# Mutating a minibinder against N-acyl-L-amino acid amidohydrolase

The target is N-acyl-L-amino acid amidohydrolase from Gammaproteobacteria.

Target sequence: MAVSPSLIAEAVGWRREFHAAPELGYQEHETSRRVAELLASFGLQVHRGLAGTGVVATLENGPGPVIGLRADMDALPITELGSVSYRSRRPGVMHACGHDGHTAMLLAAAAHLAQTRHFSGTVHFVFQPAEENLGGARQNG

Starting binder: DDESRAVYLMYDRRPDDDEVESYRGEATVRDGELTVTVTGPDDPLVGRLARLVASFHKKIMEGTGPFPPPPEPTPEERERQREEFRALR

The predicted pose of the binder on its target:
Amino acid sequence: MAVSPSLIAEAVGWRREFHAAPELGYQEHETSRRVAELLASFGLQVHRGLAGTGVVATLENGPGPVIGLRADMDALPITELGSVSYRSRRPGVMHACGHDGHTAMLLAAAAHLAQTRHFSGTVHFVFQPAEENLGGARQNG
Amino acid sequence: DDESRAVYLMYDRRPDDDEVESYRGEATVRDGELTVTVTGPDDPLVGRLARLVASFHKKIMEGTGPFPPPPEPTPEERERQREEFRALR
Repeated sequence: MAVSPSLIAEAVGWRREFHAAPELGYQEHETSRRVAELLASFGLQVHRGLAGTGVVATLENGPGPVIGLRADMDALPITELGSVSYRSRRPGVMHACGHDGHTAMLLAAAAHLAQTRHFSGTVHFVFQPAEENLGGARQNG
Repeated sequence: DDESRAVYLMYDRRPDDDEVESYRGEATVRDGELTVTVTGPDDPLVGRLARLVASFHKKIMEGTGPFPPPPEPTPEERERQREEFRALR
């Protein structure tokens, strides 16, 4: 299904916003709040607090399978060098692994599906804290 | 039995990035609790969702320019990063 140019423009803005305000794993408080705020504005049921900063939104649309989509929210302890207008405002912290983009694209998918509902089933949009060991290992307190 | 199952995708970029690796996970809802684990059979809705997400991935990258990949670390930098990540966990 074709996606709206205006939604793409919003998602570009969301990525820049997250890039400018990166947060380390399990400290993603403002990213988590903003993600939950946006998901609620799409009309989704939102659950916060999973694994500390995690956010899950659920979109139910008729019978069918239940599918989860996941994005990590964390940034890395790396000083961003450069001059782009949305470069990190957090000294020593940067989205160097593209998780800001992954978060923005999952938000965009959520907004698109919430508006169009061109599927049958249930989709969970999972925004997870701190998945930096890349082997899929779950960090647990 | 009111257990239900969800499958999800996570995209990893590679340095040569004409291909995106995807991983599938499973979420279960049991007695109103959501538990998310990484497992996964292939599913036609997963395929549609993966294509939707990939479309947004490409368009956001086109709209914001390249994602700055992390620099290739030296062996000493890799070990320091591992220690820092252990300390954060």

Every structure and binding outcome here is computed, not measured.

## Round 1

Q: Might Met10Phe + Phe67Tyr + Pro70Val + Phe85Asn make this a weaker binder?

A: Not weaker, just about equivalent in the prediction, so the starting design stays. The pose shifts: binder Tyr67 adds hydrogen bonds to target Gly98 and Asp100, and binder Val70 reaches target Met94, without net benefit.

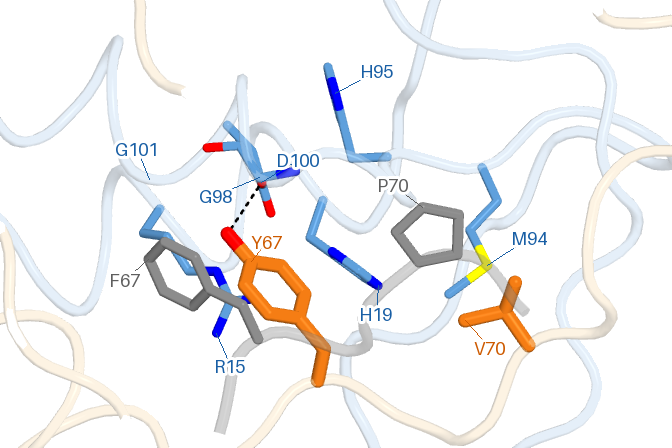
Phe67Tyr + Pro70Val, with old side chains gray, new ones orange, and target residues including Met94, Gly98 and Asp100 blue. The close-ups each come from a single predicted structure, whose polar contacts are dashed; a bond that most other predictions lack is treated as absent in the text.

## Round 2

Q: Does Arg89Leu strengthen binding?

A: No, predicted binding gets weaker. The binder's terminal Arg89 has no steady target contact, and the variant cannot be placed reliably, so contacts offer no explanation.

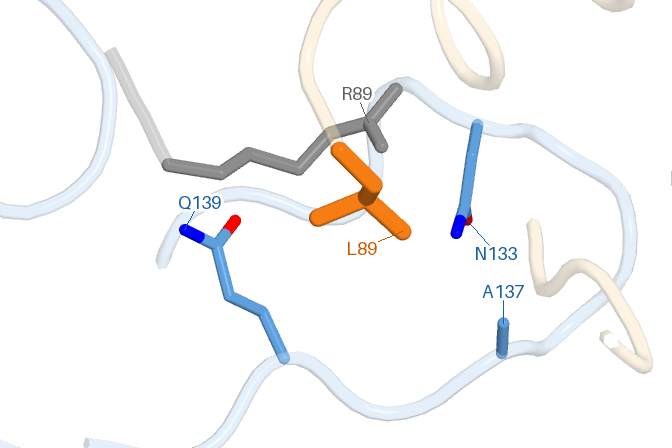
Arg89Leu, overlaid on the earlier pose, with target Asn133, Ala137 and Gln139.

## Round 3

Q: Does Leu9Asp + His57Lys + Gly65Glu + Pro70Arg render the binder less effective?

A: Yes, less effective as modelled, with an uncertain pose. Binder Leu9 pairs its backbone with target Gly68 and Arg70, and binder His57 rests on target Met105. Charges may be costly to bury there.

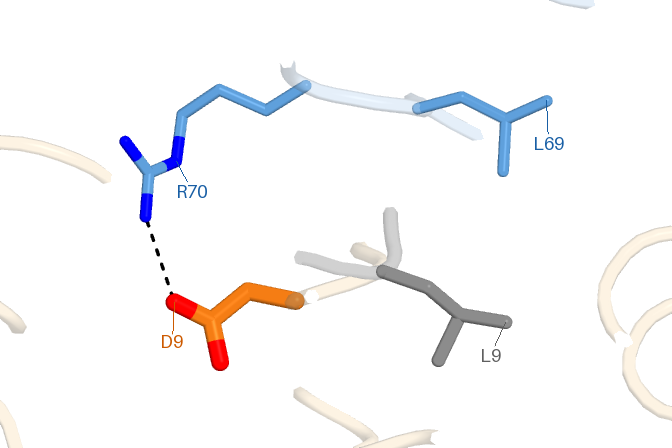
Leu9Asp with target Leu69 and Arg70.

## Round 4

Q: Could Tyr8Ile + Val29Trp + Arg48Pro + Pro68Asp make the binder weaker?

A: Yes, it is predicted to be weaker, and its placement is unclear. Binder Arg48 hydrogen-bonds to the backbone of target His118. Proline cannot donate that bond and may distort the helix, though any of the mutations could contribute.

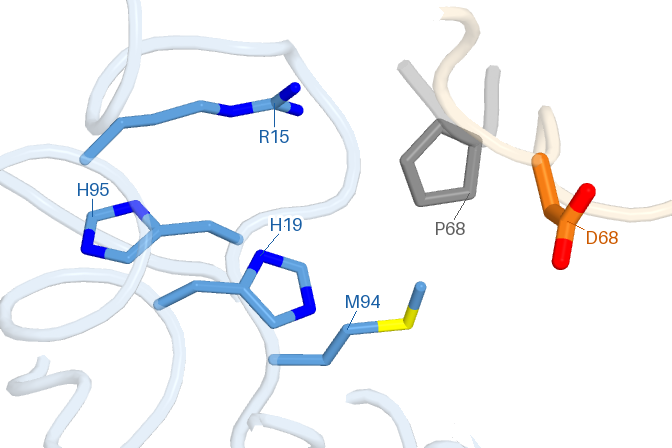
Pro68Asp, overlaid on the earlier pose, with target His19 and Met94.

## Round 5

Q: Does Gly65Asn strengthen binding?

A: No, computed binding weakens, leaving no dependable pose. Binder Gly65 only grazes target Arg15, so the loop may need glycine's backbone freedom more than that contact.

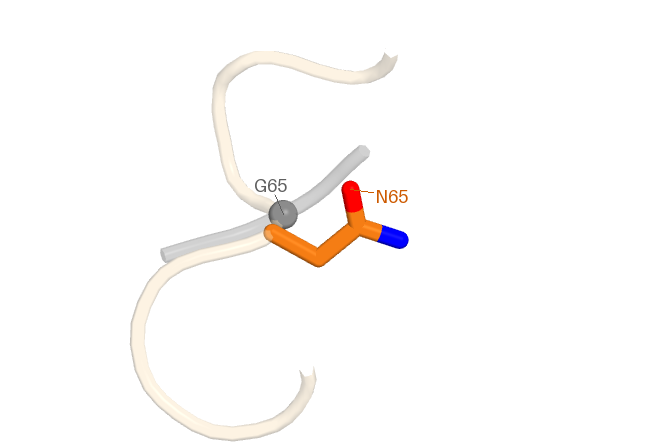
Gly65Asn, with no target residue close enough to draw.

## Round 6

Q: Does Phe56Val + Lys59Trp render the binder less effective?

A: Yes, far less effective by prediction, with the pose unresolved. Binder Phe56 nestles among target Val3, Leu7, Met105, Ala108, Ala109 and His112, a space valine probably underfills. Tryptophan replacing binder Lys59 might also crowd target Val3 and Ile8.

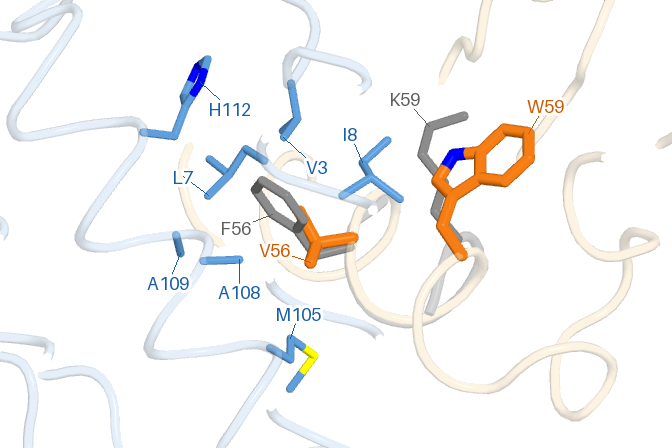
Phe56Val + Lys59Trp with target Val3, Leu7, Ile8, Met105 and His112.

## Round 7

Q: Might Arg5Thr + Ala6Gly + Ile60Glu + Arg89Lys make this a weaker binder?

A: Yes, a much weaker one is predicted, without a trustworthy pose. Binder Ile60 sits against target Ala11, Arg15, Ala104 and Met105. This mostly nonpolar patch probably disfavors glutamate, although that mutation is not tested alone.

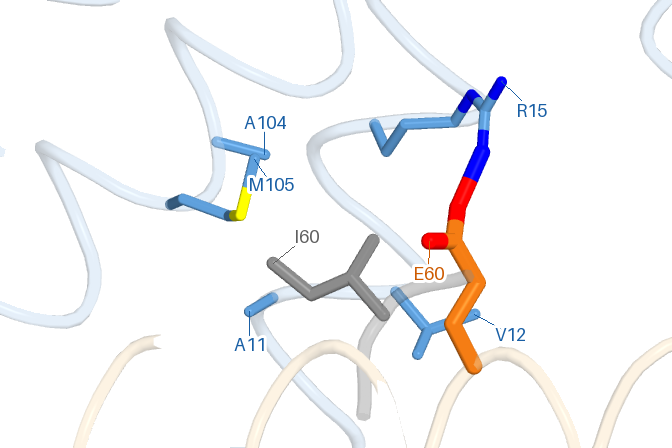
Ile60Glu with target Ala11, Arg15, Ala104 and Met105.

## Round 8

Q: Does Leu9Lys + Arg13Glu + Leu49Ser + Pro69Ala strengthen binding?

A: No, modelled binding gets far weaker, and no clear pose emerges. Binder Leu49 lies against target Ile67, Leu69 and Val123. Small, polar serine would cover them poorly, which is one plausible cause.

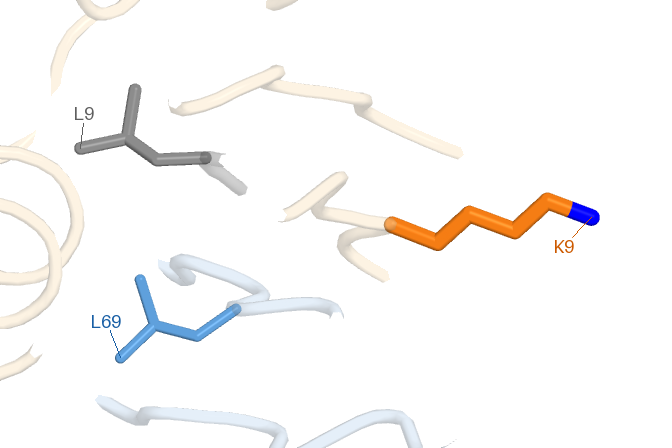
Leu9Lys, overlaid on the earlier pose, with target Leu69.

## Round 9

Q: Does Met10Trp + Val53Ala + Lys59Met + Pro68His render the binder less effective?

A: Yes, it is expected to be far less effective, and its position is uncertain. Binder Val53 touches target Met105, and binder Pro68 touches target His19 and Met94. Shrinking the first and reshaping the second may loosen both contacts.

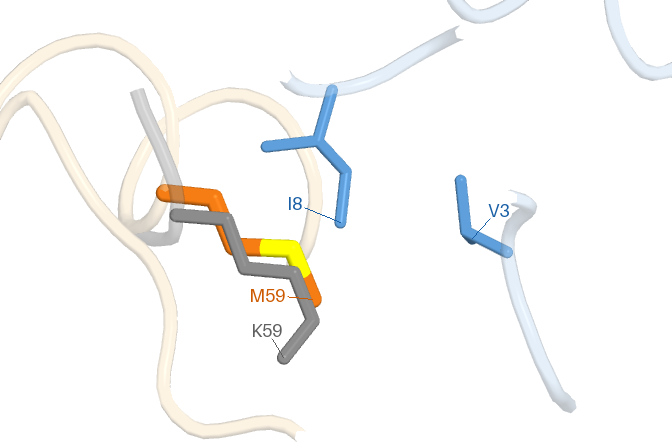
Lys59Met with target Val3 and Ile8.

## Round 10

Q: Could Val36His make the binder weaker?

A: Not weaker; far stronger, in fact, by prediction, and it becomes the best design so far. Neither side chain at this strand position steadily touches the target, so the effect is presumably indirect. The pose shifts, bringing binder Thr64, Pro70 and Gln81 against target Arg16, His102 and Arg70, respectively.

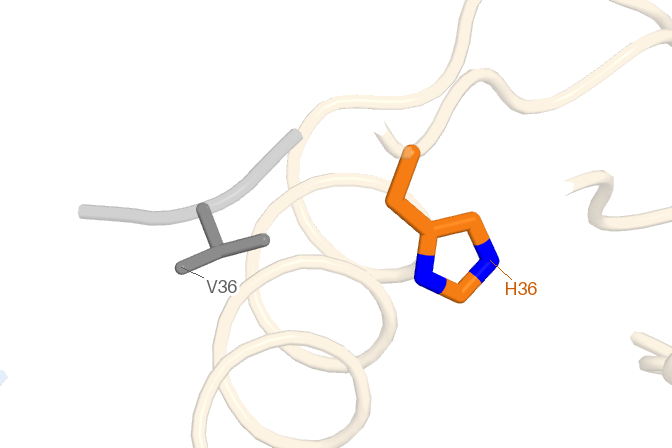
Val36His, with the old binder overlaid on the new pose and no target residue near enough to draw.

## Round 11

Q: Does Phe56Tyr + Gly63Met + Gln81Tyr + Arg82Trp strengthen binding?

A: No, predicted binding gets much weaker. Binder Tyr56 hydrogen-bonds to target Ser4 and His112, but the pose shifts, and binder positions 63 and 65 lose their backbone hydrogen bonds to target Arg16 and Arg15. Binder position 81 also leaves target Arg70. These losses may outweigh the gains.

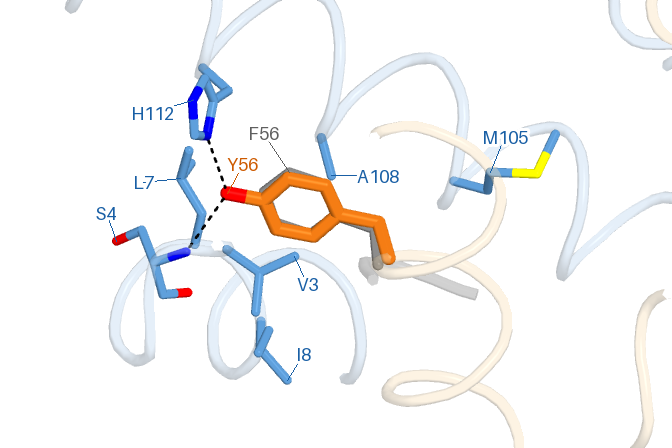
Phe56Tyr with target Ser4, Leu7 and His112.

## Round 12

Q: Does Arg13Met + Pro68Phe render the binder less effective?

A: Yes, less effective as computed. Binder Met13 and Phe68 gain backbone hydrogen bonds to target Val66 and His102, while binder Phe85 loses target Val66. That loss, or giving up proline's rigidity, may be responsible.

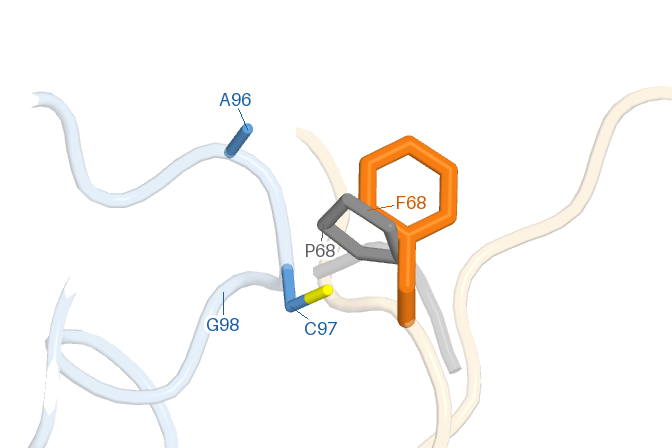
Pro68Phe with target Ala96, Cys97 and Gly98.

## Round 13

Q: Might Lys59His + Pro70Ser make this a weaker binder?

A: No, it is predicted to be stronger, and both mutations are kept. Binder position 59 stays on target Ile8, position 70 moves from target His102 to Cys97, and binder Leu45 gains target Phe119. The fit may be closer, but neither mutation can be credited alone.

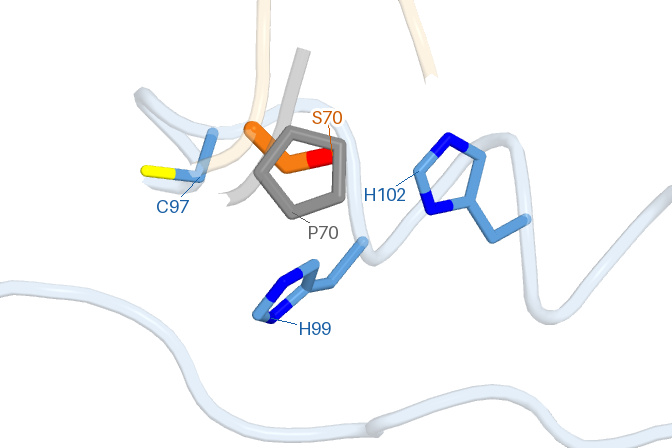
Pro70Ser with target Cys97, His99 and His102.

## Round 14

Q: Does Arg48Gly + Leu88Lys strengthen binding?

A: No, modelled binding gets far weaker. Binder Leu88 covers target Val56 and His124, which lysine abandons, and binder Phe85 loses target Val66 and Ile67. This patch seems to favor nonpolar partners, and glycine may also destabilize the binder's first helix.

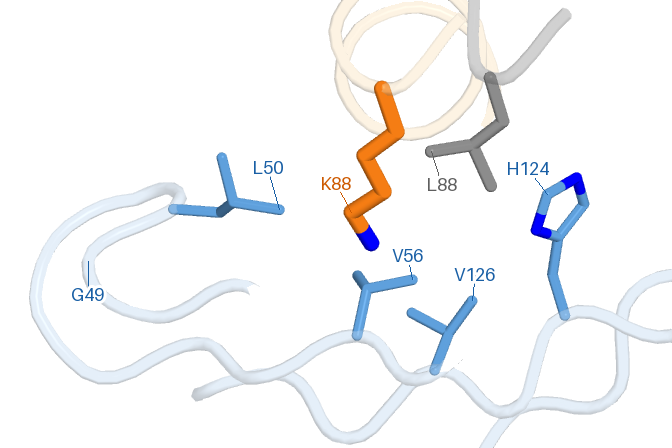
Leu88Lys with target Val56, His124 and Val126.

## Round 15

Q: Does Tyr11Phe + Asp12Ser + Ser55Arg + Gln81Trp render the binder less effective?

A: No, more effective by prediction, and all four join the best design so far. Binder Phe11 pairs its backbone with target Gly68, which tyrosine only brushes. Binder Arg55, longer than serine, hydrogen-bonds to the backbone of target Met1, while binder Trp81 keeps contact with target Arg70, possibly through cation–π attraction. Their separate contributions are unknown.

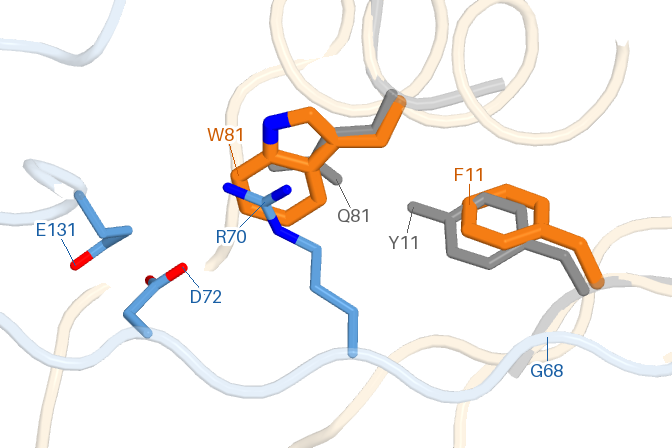
Tyr11Phe + Gln81Trp with target Gly68, Arg70, Asp72 and Glu131.

## Round 16

Q: Could Phe56Tyr + Thr64Trp + Ser70Tyr + Trp81Ile make the binder weaker?

A: Yes, weaker as modelled. Binder Tyr56 again gains hydrogen bonds but loses target Met105 and Ala109, and binder Trp64 lacks threonine's hydrogen bond to target Arg15. A new bond from binder Tyr70 to target Asp72 apparently fails to compensate.

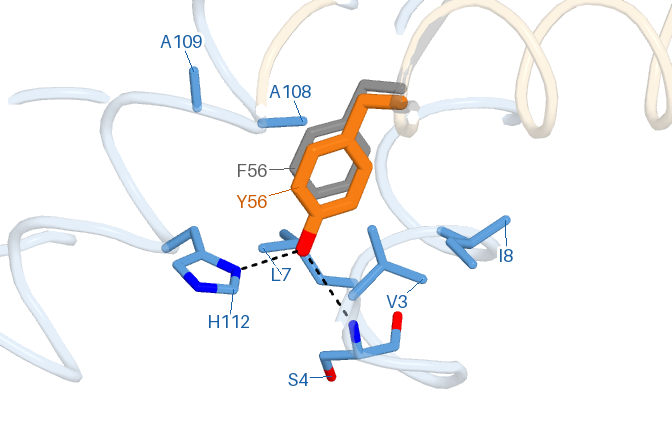
Phe56Tyr with target Ser4, Ala109 and His112.

## Round 17

Q: Does His57Phe + Phe67Trp strengthen binding?

A: No, predicted binding stays about the same, and neither is kept. Binder position 57 still only skims target Met105, while binder position 67 trades target Arg15 for Gly98 and Met105, seemingly an even exchange.

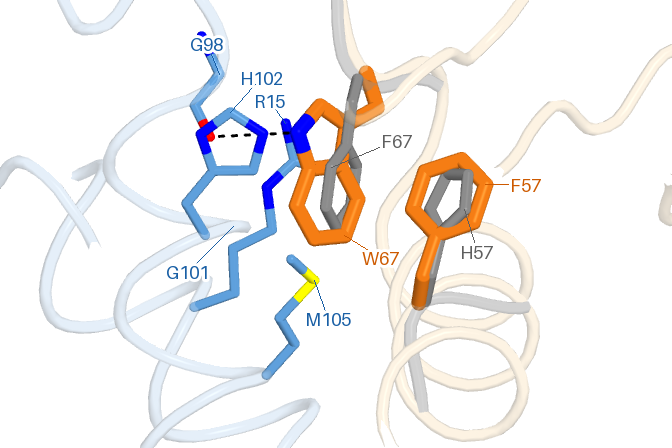
His57Phe + Phe67Trp with target Arg15, Gly98, His102 and Met105.

## The resulting design

The overall best carries Tyr11Phe + Asp12Ser + Val36His + Ser55Arg + Lys59His + Pro70Ser + Gln81Trp. It is predicted to bind far better than the start, with a confidently modelled interface.

Final binder: DDESRAVYLMFSRRPDDDEVESYRGEATVRDGELTHTVTGPDDPLVGRLARLVARFHKHIMEGTGPFPPSPEPTPEERERWREEFRALR

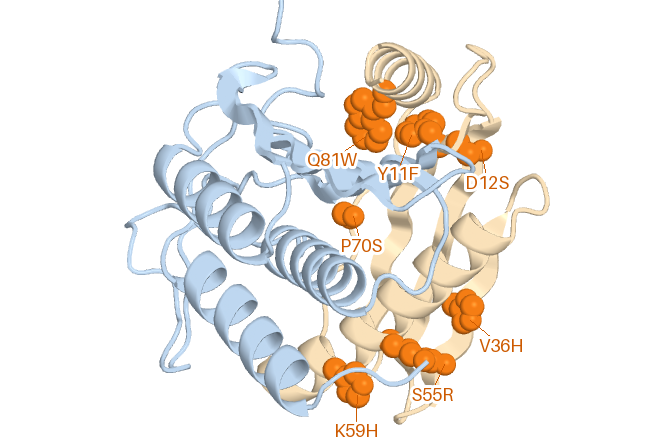
The final complex, with the target pale blue, the binder pale orange and mutated side chains as orange spheres.

## What does this target want from a binder?

The predictions favor a nonpolar helix face, with binder Leu45, Leu49, Leu52, Val53, Phe56 and Ile60 covering the target surface around Ile67, Met105 and Ala109. Alongside it, binder Phe11 and Arg13 pair their backbones with target Gly68 and Val66.

They also favor a binder loop with small Gly63 and Gly65 and polar Thr64 bonding to target Arg15 and Arg16, followed by an aromatic ring at 67 and proline at 68. Near the binder's end, aromatic Trp81 and acidic Glu84 meet target Arg70, while nonpolar Phe85 and Leu88 cover the target's strands. Histidine at binder position 36 is favored despite making no steady contact.

The predictions argue against replacing binder Gly65 with asparagine or Arg89 with leucine. Less certainly, since these mutations come in groups, they disfavor charges at binder positions 9, 60 and 88, smaller side chains on the helix face, proline or glycine at 48, and tyrosine at 56 despite its extra hydrogen bonds.